The target is a Sce7726 family protein from Comamonadaceae, or possibly one domain of it: MHKMSAPSITESDLRQAVRSRLLADATKSGGRLFEELGIEGGEARVDLALVDTQLSAFELKSDLDSFARMHNQIHAYNRVFDRVTLVTGPVYSEVSLALMPTWWGVWSAARRTNGTLGLRVLRKPKANPVQDRLSMAMLLWRAECIETLASHRGKLPPKRATKFELQEMLARELSVRTLREAVTSFLRKRQVGLLPPISLASDGSSDAVAFALNCLA

The starting binder is a nanobody, numbered sequentially along its chain: ELQLVESGGGLVQAGGSLTVSCAASGSTFSKSLMGWSRQAPGKERELVAEIVLRRATNYADTVKGRFTISRDNAKNTLYLQMNSLKPEDTAMYYCAAIVGYDVAGNRYTYWGQGTQVTVSG

Here is the predicted structure of the unmutated complex.
Amino acid sequence: MHKMSAPSITESDLRQAVRSRLLADATKSGGRLFEELGIEGGEARVDLALVDTQLSAFELKSDLDSFARMHNQIHAYNRVFDRVTLVTGPVYSEVSLALMPTWWGVWSAARRTNGTLGLRVLRKPKANPVQDRLSMAMLLWRAECIETLASHRGKLPPKRATKFELQEMLARELSVRTLREAVTSFLRKRQVGLLPPISLASDGSSDAVAFALNCLA
Amino acid sequence: ELQLVESGGGLVQAGGSLTVSCAASGSTFSKSLMGWSRQAPGKERELVAEIVLRRATNYADTVKGRFTISRDNAKNTLYLQMNSLKPEDTAMYYCAAIVGYDVAGNRYTYWGQGTQVTVSG
């Protein structure tokens, strides 16, 4: 139906449907949902992140969005998350299967006859083959980096180390698995309504944005 | 091995209209994200319009309401209809197709050779 189409599925429609499903999943797993979580020191944001024993990203592409400007976000998501899923409307779901990396999941959203938005899994995500330990460590606040390093080393890290230097130490010293355990643990227990600790590191602003959006849980 | 060949460029007076075409050969045309970009002398290449399947998904602000992107999958051809042309639209117009991302997220893009559009006036 090229000339006459069903009503477009907006970003807000997708977000509401995906949020509702992921909140239910988070409740069952003891996980936590983040919206607009800053990654890569604030150079990118993820639409929705489900954090349980894994880091799962969900990218929302409405019927009105462009795919061409997505390439930088694909690289950023690939460095951070264990699983990545693209959620689109029905018009773009088949194209998305052909375009996205084969390990990315794809969900299709469509309106039901009763007006609600249904989500269908077209492809489940697979394990990320290109995850980057520094990019994972950059999800942690300075105090969380200190706690993690102290636990790993059995002693406090240097008192004058910057947040970024601490994140580099984590990336060099911890395996992906150990780092995932630390990152998911801290993200799940961050307090609602509190601002992240002030940091002199370059990525402090993304922590503040992600913190404010966590209040949706 | 998607090949893209643009045609239909030329000289046109301001206020006039012109259609440029991009003929594609290869097995993935109907599923490609496709678009038109242009490059004026001394400027960087800019996105003009893009299309997924038969749905236009973006237009540059400078061409909205004047340009229309479309595709004919039976003919493997992408079109850009340009109306109310201005001297500022003078540029080399390029067809592009993004055919996918590999496991690392690297994008595979095919480009045509370009077709010159010159708007006098």
């Amino acid at each position: 139906m090229h000339k006459m189409s069903a009503p477009s599925i907006t970003e807000s429609d997708l977000r509401q449907a995906v949020r509702s499903r992921l909140l239910a999943d988070a409740t069952k797993s003891g996980g936590r949902l983040f919206e607009e979580l800053g990654i890569e020191g604030g150079e990118a944001r993820v639409d929705l992140a489900l954090v349980d024993t894994q880091l799962s990203a969900f990218e929302l592409k409405s019927d009105l969005d462009s795919f061409a400007r997505m390439h930088n976000q694909i690289h950023a998501y690939n460095r951070v998350f264990d699983r990545v899923t693209l959620v689109t409307g029905p018009v773009y779901s088949e194209v998305s299967l052909a375009l996205m990396p084969t390990w990315w999941g794809v969900w299709s959203a469509a309106r039901r006859t009763n007006g609600t938005l249904g989500l269908r899994v077209l492809r489940k995500p697979k394990a990320n083959p290109v995850q980057d330990r520094l990019s994972m460590a950059m999800l942690l606040w300075r105090a969380e980096c200190i706690e993690t390093l102290a636990s790993h080393r059995g002693k406090l890290p240097p008192k004058r180390a910057t947040k970024f230097e601490l994140q580099e130490m984590l990336a060099r010293e911890l395996s992906v698995r150990t780092l995932r355990e630390a990152v998911t643990s801290f993200l799940r227990k961050r307090q609602v309504g509190l601002l992240p600790p002030i940091s002199l590191a370059s990525d402090g602003s993304s922590d503040a944005v992600a913190f404010a959006l966590n209040c949706l849980a | 091995e998607l090949q893209l060949v643009e045609s239909g460029g030329g000289l046109v007076q301001a206020g006039g209209s012109l259609t440029v075409s991009c003929a594609a050969s290869g097995s993935t045309f109907s599923k490609s994200l496709m678009g038109w970009s242009r490059q004026a002398p001394g400027k960087e290449r800019e996105l003009v319009a893009e299309i997924v399947l038969r749905r236009a998904t973006n237009y540059a602000d400078t061409v909205k309401g004047r340009f229309t992107i479309s595709r004919d999958n039976a003919k493997n051809t992408l079109y850009l209809q340009m109306n109310s042309l201005k001297p500022e639209d003078t540029a080399m117009y390029y067809c592009a197709a993004i055919v996918g991302y590999d496991v690392a997220g690297n994008r595979y893009t095919y480009w045509g050779q370009g077709t010159q559009v010159t708007v006098s006036g």

The site is a largely helical surface with adjoining loops. The binder's CDR2 uses V52, L53, R55 and T57 to cover target V91, Y92 and V95. In CDR3, Y101 lies against target H71, I74, M100 and P101 and forms a backbone-to-backbone hydrogen bond with target L99. The backbones of binder V103, A104 and G105 hydrogen-bond to target W103, N78 and H75, respectively, while binder R107 rests on target H71.

Every structure and binding effect here comes from a computational prediction, not a measurement. Each step makes replacements in the baseline, the best design so far.

What happens with L33I/V52L, in CDR1 and CDR2? The pair is predicted to impair binding severely. Beforehand, binder L33 only grazes target F67 and L99, and binder V52 sits on target Y92 and V95. Afterward the nanobody cannot be placed reliably, so no new contacts explain the loss, and neither replacement can be singled out.

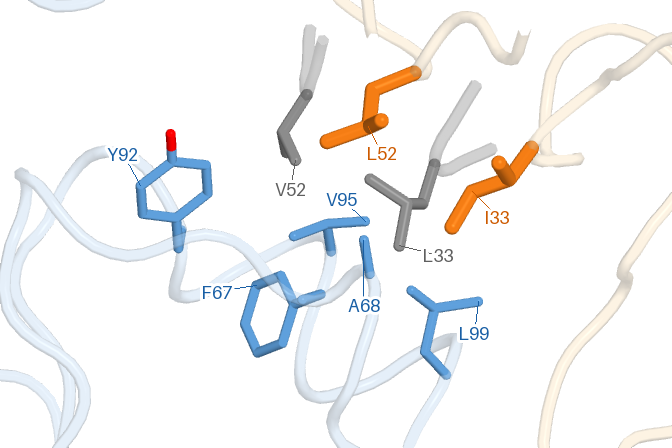
L33I/V52L is shown near target F67, Y92, V95 and L99, with old side chains in gray, new ones in orange and target residues in blue. The close-ups each come from a single predicted structure, whose polar contacts are dashed; some don't hold up in repeat predictions, and the text doesn't count them.

What does R107K do in CDR3? Predicted binding is essentially unchanged, and the baseline stays. Lysine keeps the positive charge but only brushes target H71, where arginine made fuller contact. Elsewhere, binder T57 picks up target S66.

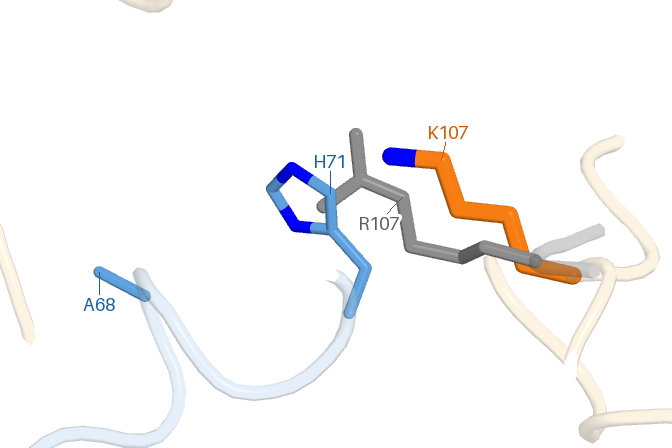
R107K is shown beside target A68 and H71.

How does R55K/G105Q fare? It is predicted to impair binding greatly. In the baseline, binder R55 touches target V91 and the backbone of binder G105 bonds to target H75, whereas the variant has no dependable placement. Glycine may allow a loop shape that glutamine resists, though the lysine could also be responsible.

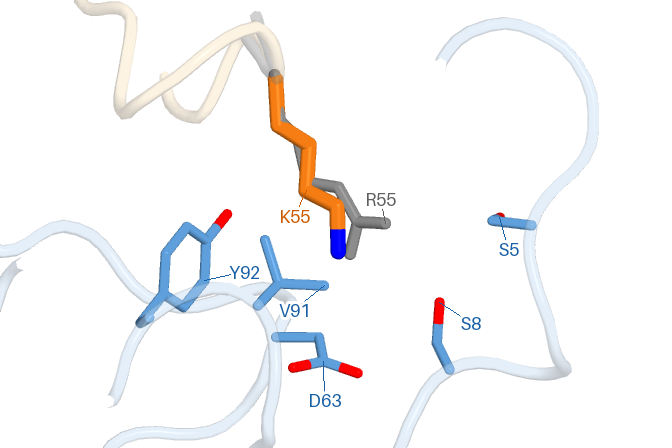
R55K is shown near target D63, V91 and Y92, with the variant overlaid on the baseline pose.

What about G100L/G105Y, both in CDR3? The prediction is a large impairment of binding. Binder G100 lies at the edge of target A98 and L99, and binder G105 supplies the bond to target H75. With both enlarged, the binding geometry becomes uncertain, perhaps because the loop needs a glycine's small size or flexibility.

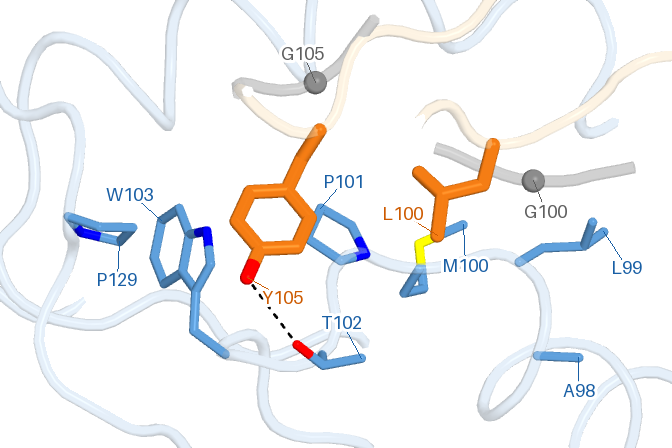
G100L/G105Y is shown with target A98 through W103 and P129.

What does V52L do alone? It leaves predicted binding about level and is not kept. The longer side chain retains target V95 and trades target Y92 for F67 and L99, while binder R55 gains hydrogen bonds to the backbone of target L64 and D65. New contacts, then, need not add up to a better design.

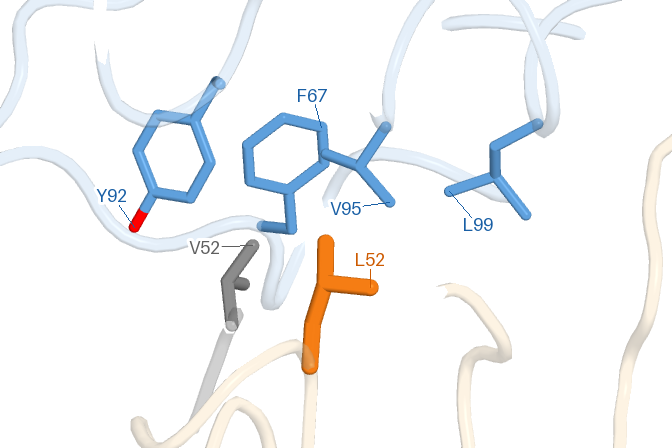
V52L is shown among target F67, Y92, V95 and L99.

And if the two are combined as V52L/R107K? Together they are predicted to improve binding, and this becomes the baseline. Binder L52 lies against target F67 and Y92 instead of Y92 and V95, binder K107 holds the contact with target H71, and binder K31 gains target A98. Leucine's reach may suit the two aromatic rings, but since neither replacement helps alone, the gain appears to need both.

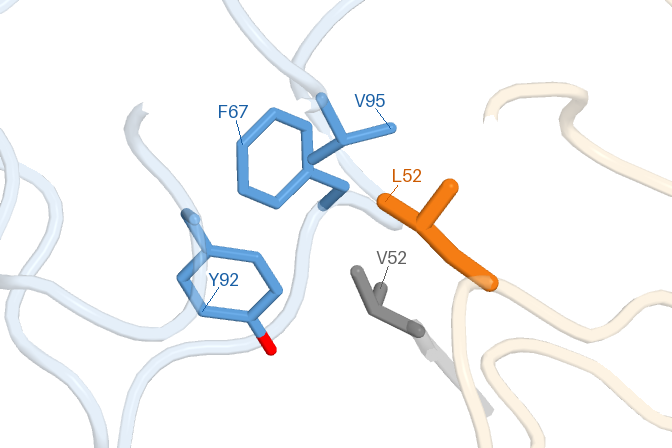
V52L is shown with target F67, Y92 and V95.

What does L33I do on this new baseline? Binding is predicted to improve, so the replacement is carried forward. Binder L33 has no consistent partner here, whereas I33 meets target L99, plausibly because its different branching fits that hydrophobic surface. This design differs from the poorly placed L33I/V52L variant only in having K107, which shows how much the background can matter.

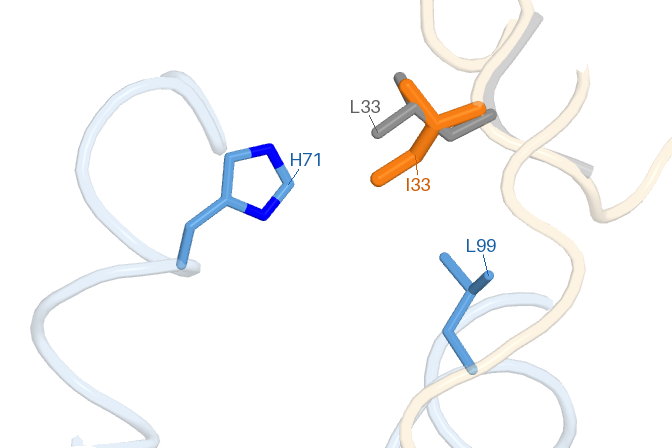
L33I is shown with target H71 and L99.

What follows when Y101F removes a hydroxyl from CDR3? It is predicted to impair binding sharply. Phenylalanine keeps the tyrosine's packing and backbone bond and adds packing against target L99, but loses the hydrogen bond this baseline makes to target H71. Binder K31 also loses a salt bridge with target E94, and binder L53 leaves target Y92. These losses may outweigh a new backbone bond from binder A104 to target H75.

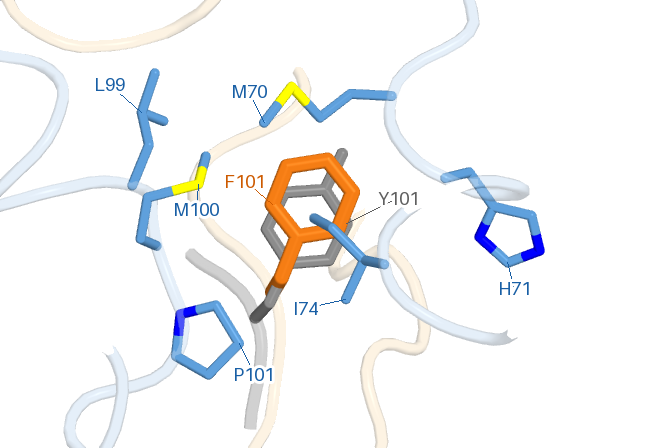
Y101F is shown among target H71, I74, L99, M100 and P101.

How does the flexible side chain of Y101M compare? This too is predicted to impair binding severely. Tyrosine's contacts around target H71 and P101 give way to a complex too uncertain to read. Methionine offers neither a flat ring nor a hydroxyl, suggesting that hydrophobicity alone is insufficient.

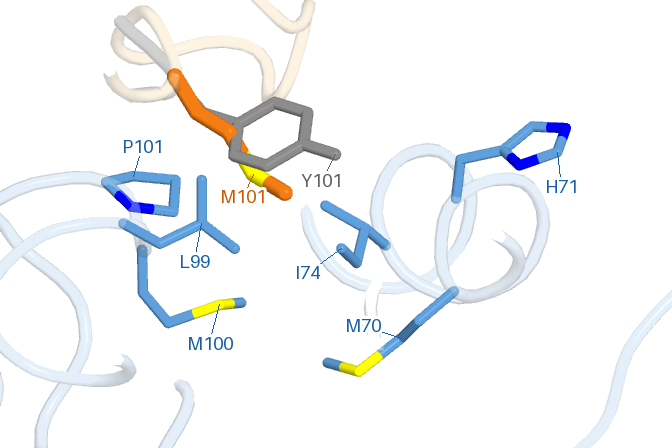
Y101M is shown with target M70, H71, I74 and L99 through P101.

What comes of Y101L/D102P? Predicted binding is heavily impaired. The pair replaces both the tyrosine and binder D102, which just reaches target P101, and no trustworthy pose remains. Leucine may fill the tyrosine's space poorly, or proline may constrain the loop, but the step cannot separate them.

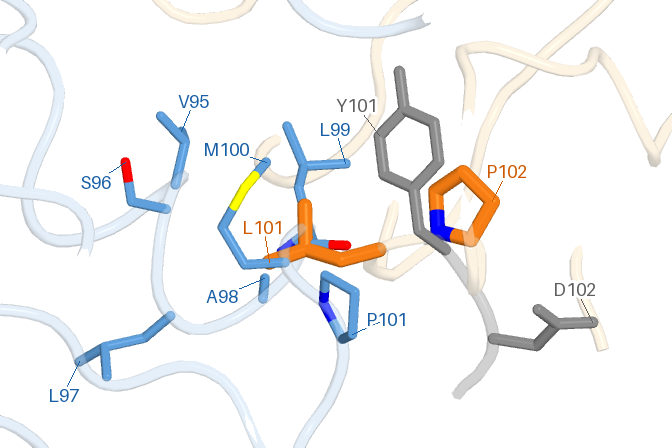
Y101L/D102P is shown near target V95 through P101, with the variant overlaid on the baseline pose.

What is the effect of A56P/T109I, in CDR2 and CDR3? The pair is predicted to improve binding and joins the baseline. Neither position touches the target consistently before or after, so contacts do not explain the gain. Proline or isoleucine might steady a loop, but that is conjecture.

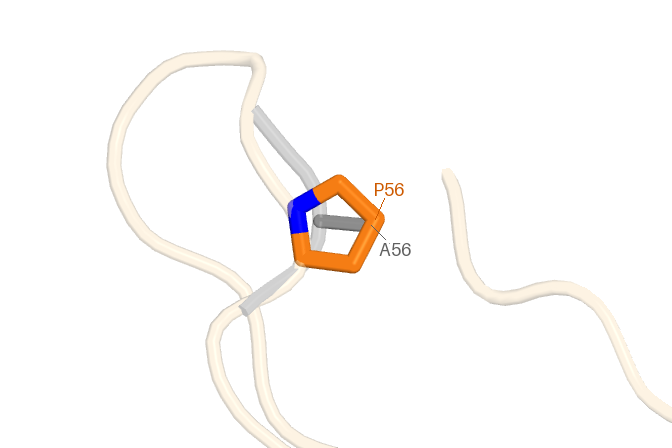
A56P is shown with no target residue near enough to draw.

Where does K31D/A104S lead? It is predicted to impair binding greatly. In CDR1, K31 lies along target V95 and A98, while the shorter aspartate keeps only A98 and may be repelled by target E94. Binder S104 gains a backbone bond to target N78, which alanine only skimmed, but binder R55 loses its bond to the backbone of target L64. Either replacement could carry the cost.

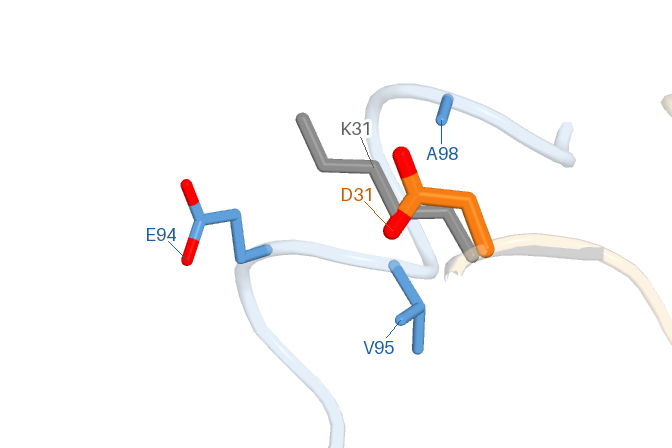
K31D is shown beside target E94, V95 and A98.

What happens with N58S/Y101F? The combination is predicted to impair binding. Binder position 58, in CDR2, has no lasting target contact either way, and F101 reproduces the tyrosine's contacts. In this baseline Y101 shows no hydrogen bond to target H71, so losing that bond cannot be the reason, and the contacts leave the result unexplained.

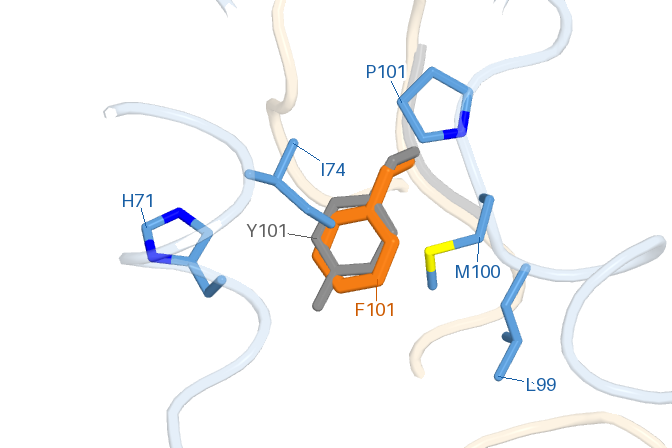
Y101F is shown with target H71, I74 and L99 through P101.

How does Y101M behave in the present background? Again a large impairment of binding is predicted. Methionine keeps the backbone bond and touches target F67, I74, M100 and P101, but gives up target H71. Despite some gains elsewhere, binder L52 loses target F67 and L99, and binder L53 loses target V91. The tyrosine may therefore help seat CDR2 as well.

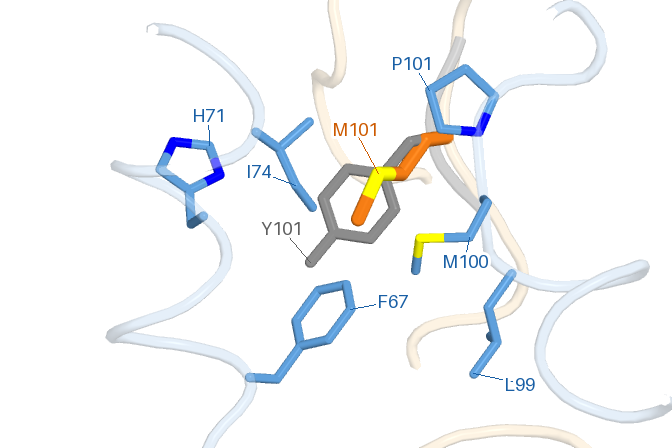
Y101M is shown among target F67, H71, I74 and L99 through P101.

What if Y101R puts a charge there? Binding is predicted to be severely impaired. The tyrosine's packing is replaced by no credible arrangement, and a flexible, charged side chain probably suits the nonpolar surface of target I74, M100 and P101 poorly.

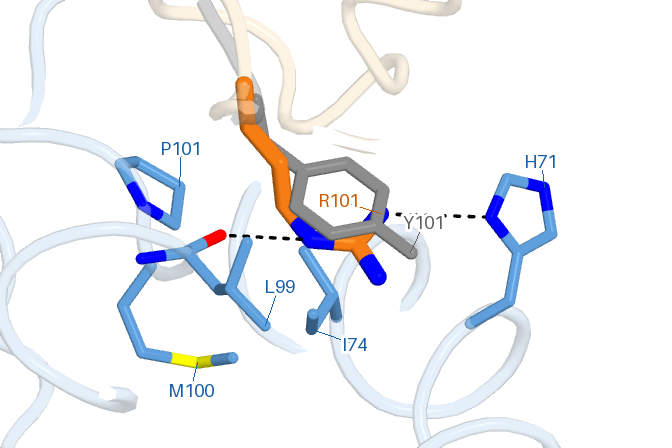
Y101R is shown near target H71, I74, L99, M100 and P101.

What does R54E/T57Q do in CDR2? It is predicted to improve binding, and both replacements are kept. Where binder T57 touched target F67, the longer Q57 lies against target S66 and hydrogen-bonds to the backbone of target F67. Binder R55 shifts from target L64 to V91. Glutamine's amide plausibly suits this exposed backbone, although the charge reversal at binder position 54 may contribute even without a regular contact.

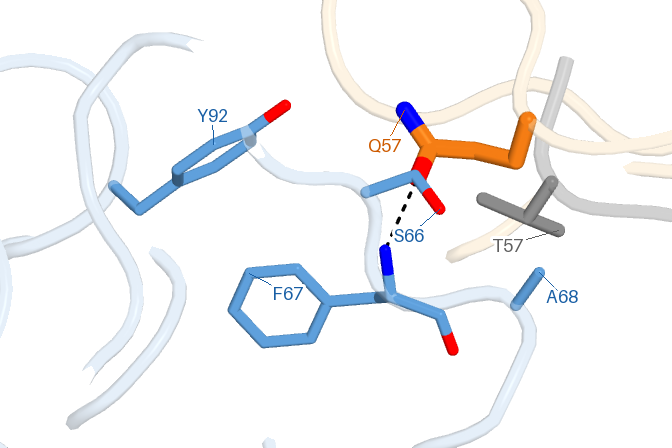
T57Q is shown with target S66, F67, A68 and Y92.

How does L53G/K107R turn out? The pair is predicted to impair binding and is set aside. Glycine gives up all of binder L53's packing against target V91, Y92 and V95, while binder position 107 touches target H71 either way. Lost hydrophobic contact is a likely cause, but the earlier steps warn that the arginine may matter too.

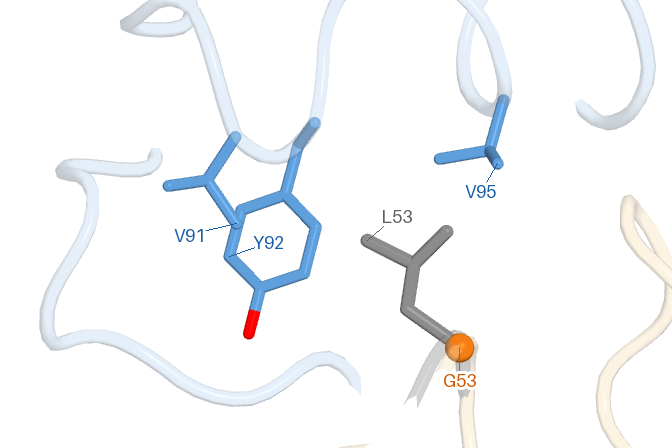
L53G is shown beside target V91, Y92 and V95.

The best design therefore carries L33I/V52L/R54E/A56P/T57Q/R107K/T109I. Its interface is modelled with confidence, and together the replacements are predicted to improve binding greatly over the start.

Its sequence is: ELQLVESGGGLVQAGGSLTVSCAASGSTFSKSIMGWSRQAPGKERELVAEILLERPQNYADTVKGRFTISRDNAKNTLYLQMNSLKPEDTAMYYCAAIVGYDVAGNKYIYWGQGTQVTVSG

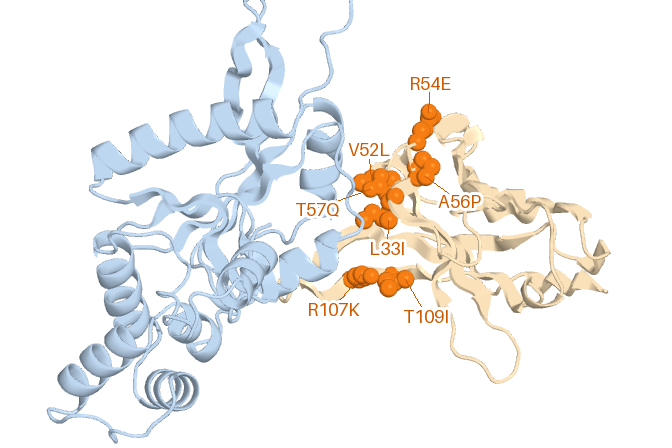
The final complex is shown with the target in pale blue, the binder in pale orange and side chains that differ from the start as orange spheres.

So what does this target want from a binder? The predictions favor aliphatic side chains over the hydrophobic patch of target F67, V91, Y92, V95 and L99, supplied by binder I33, L52 and L53. At its rim, the favored design has long polar side chains, R55 and Q57, bonding to the backbone of target D63 and F67. It also has lysines, K31 against target V95 and A98, and K107 against target H71. In CDR3, the predictions favor tyrosine at binder position 101 over every alternative tried, with backbone bonds from Y101 to target L99 and from binder V103 to target W103.

They argue against replacing that tyrosine and, less certainly because the replacements came in pairs, against enlarging binder G100 or G105, making K31 acidic or stripping away the side chain of L53. They also favor keeping binder I33, L52 and K107 together, since their benefit depends on the combination.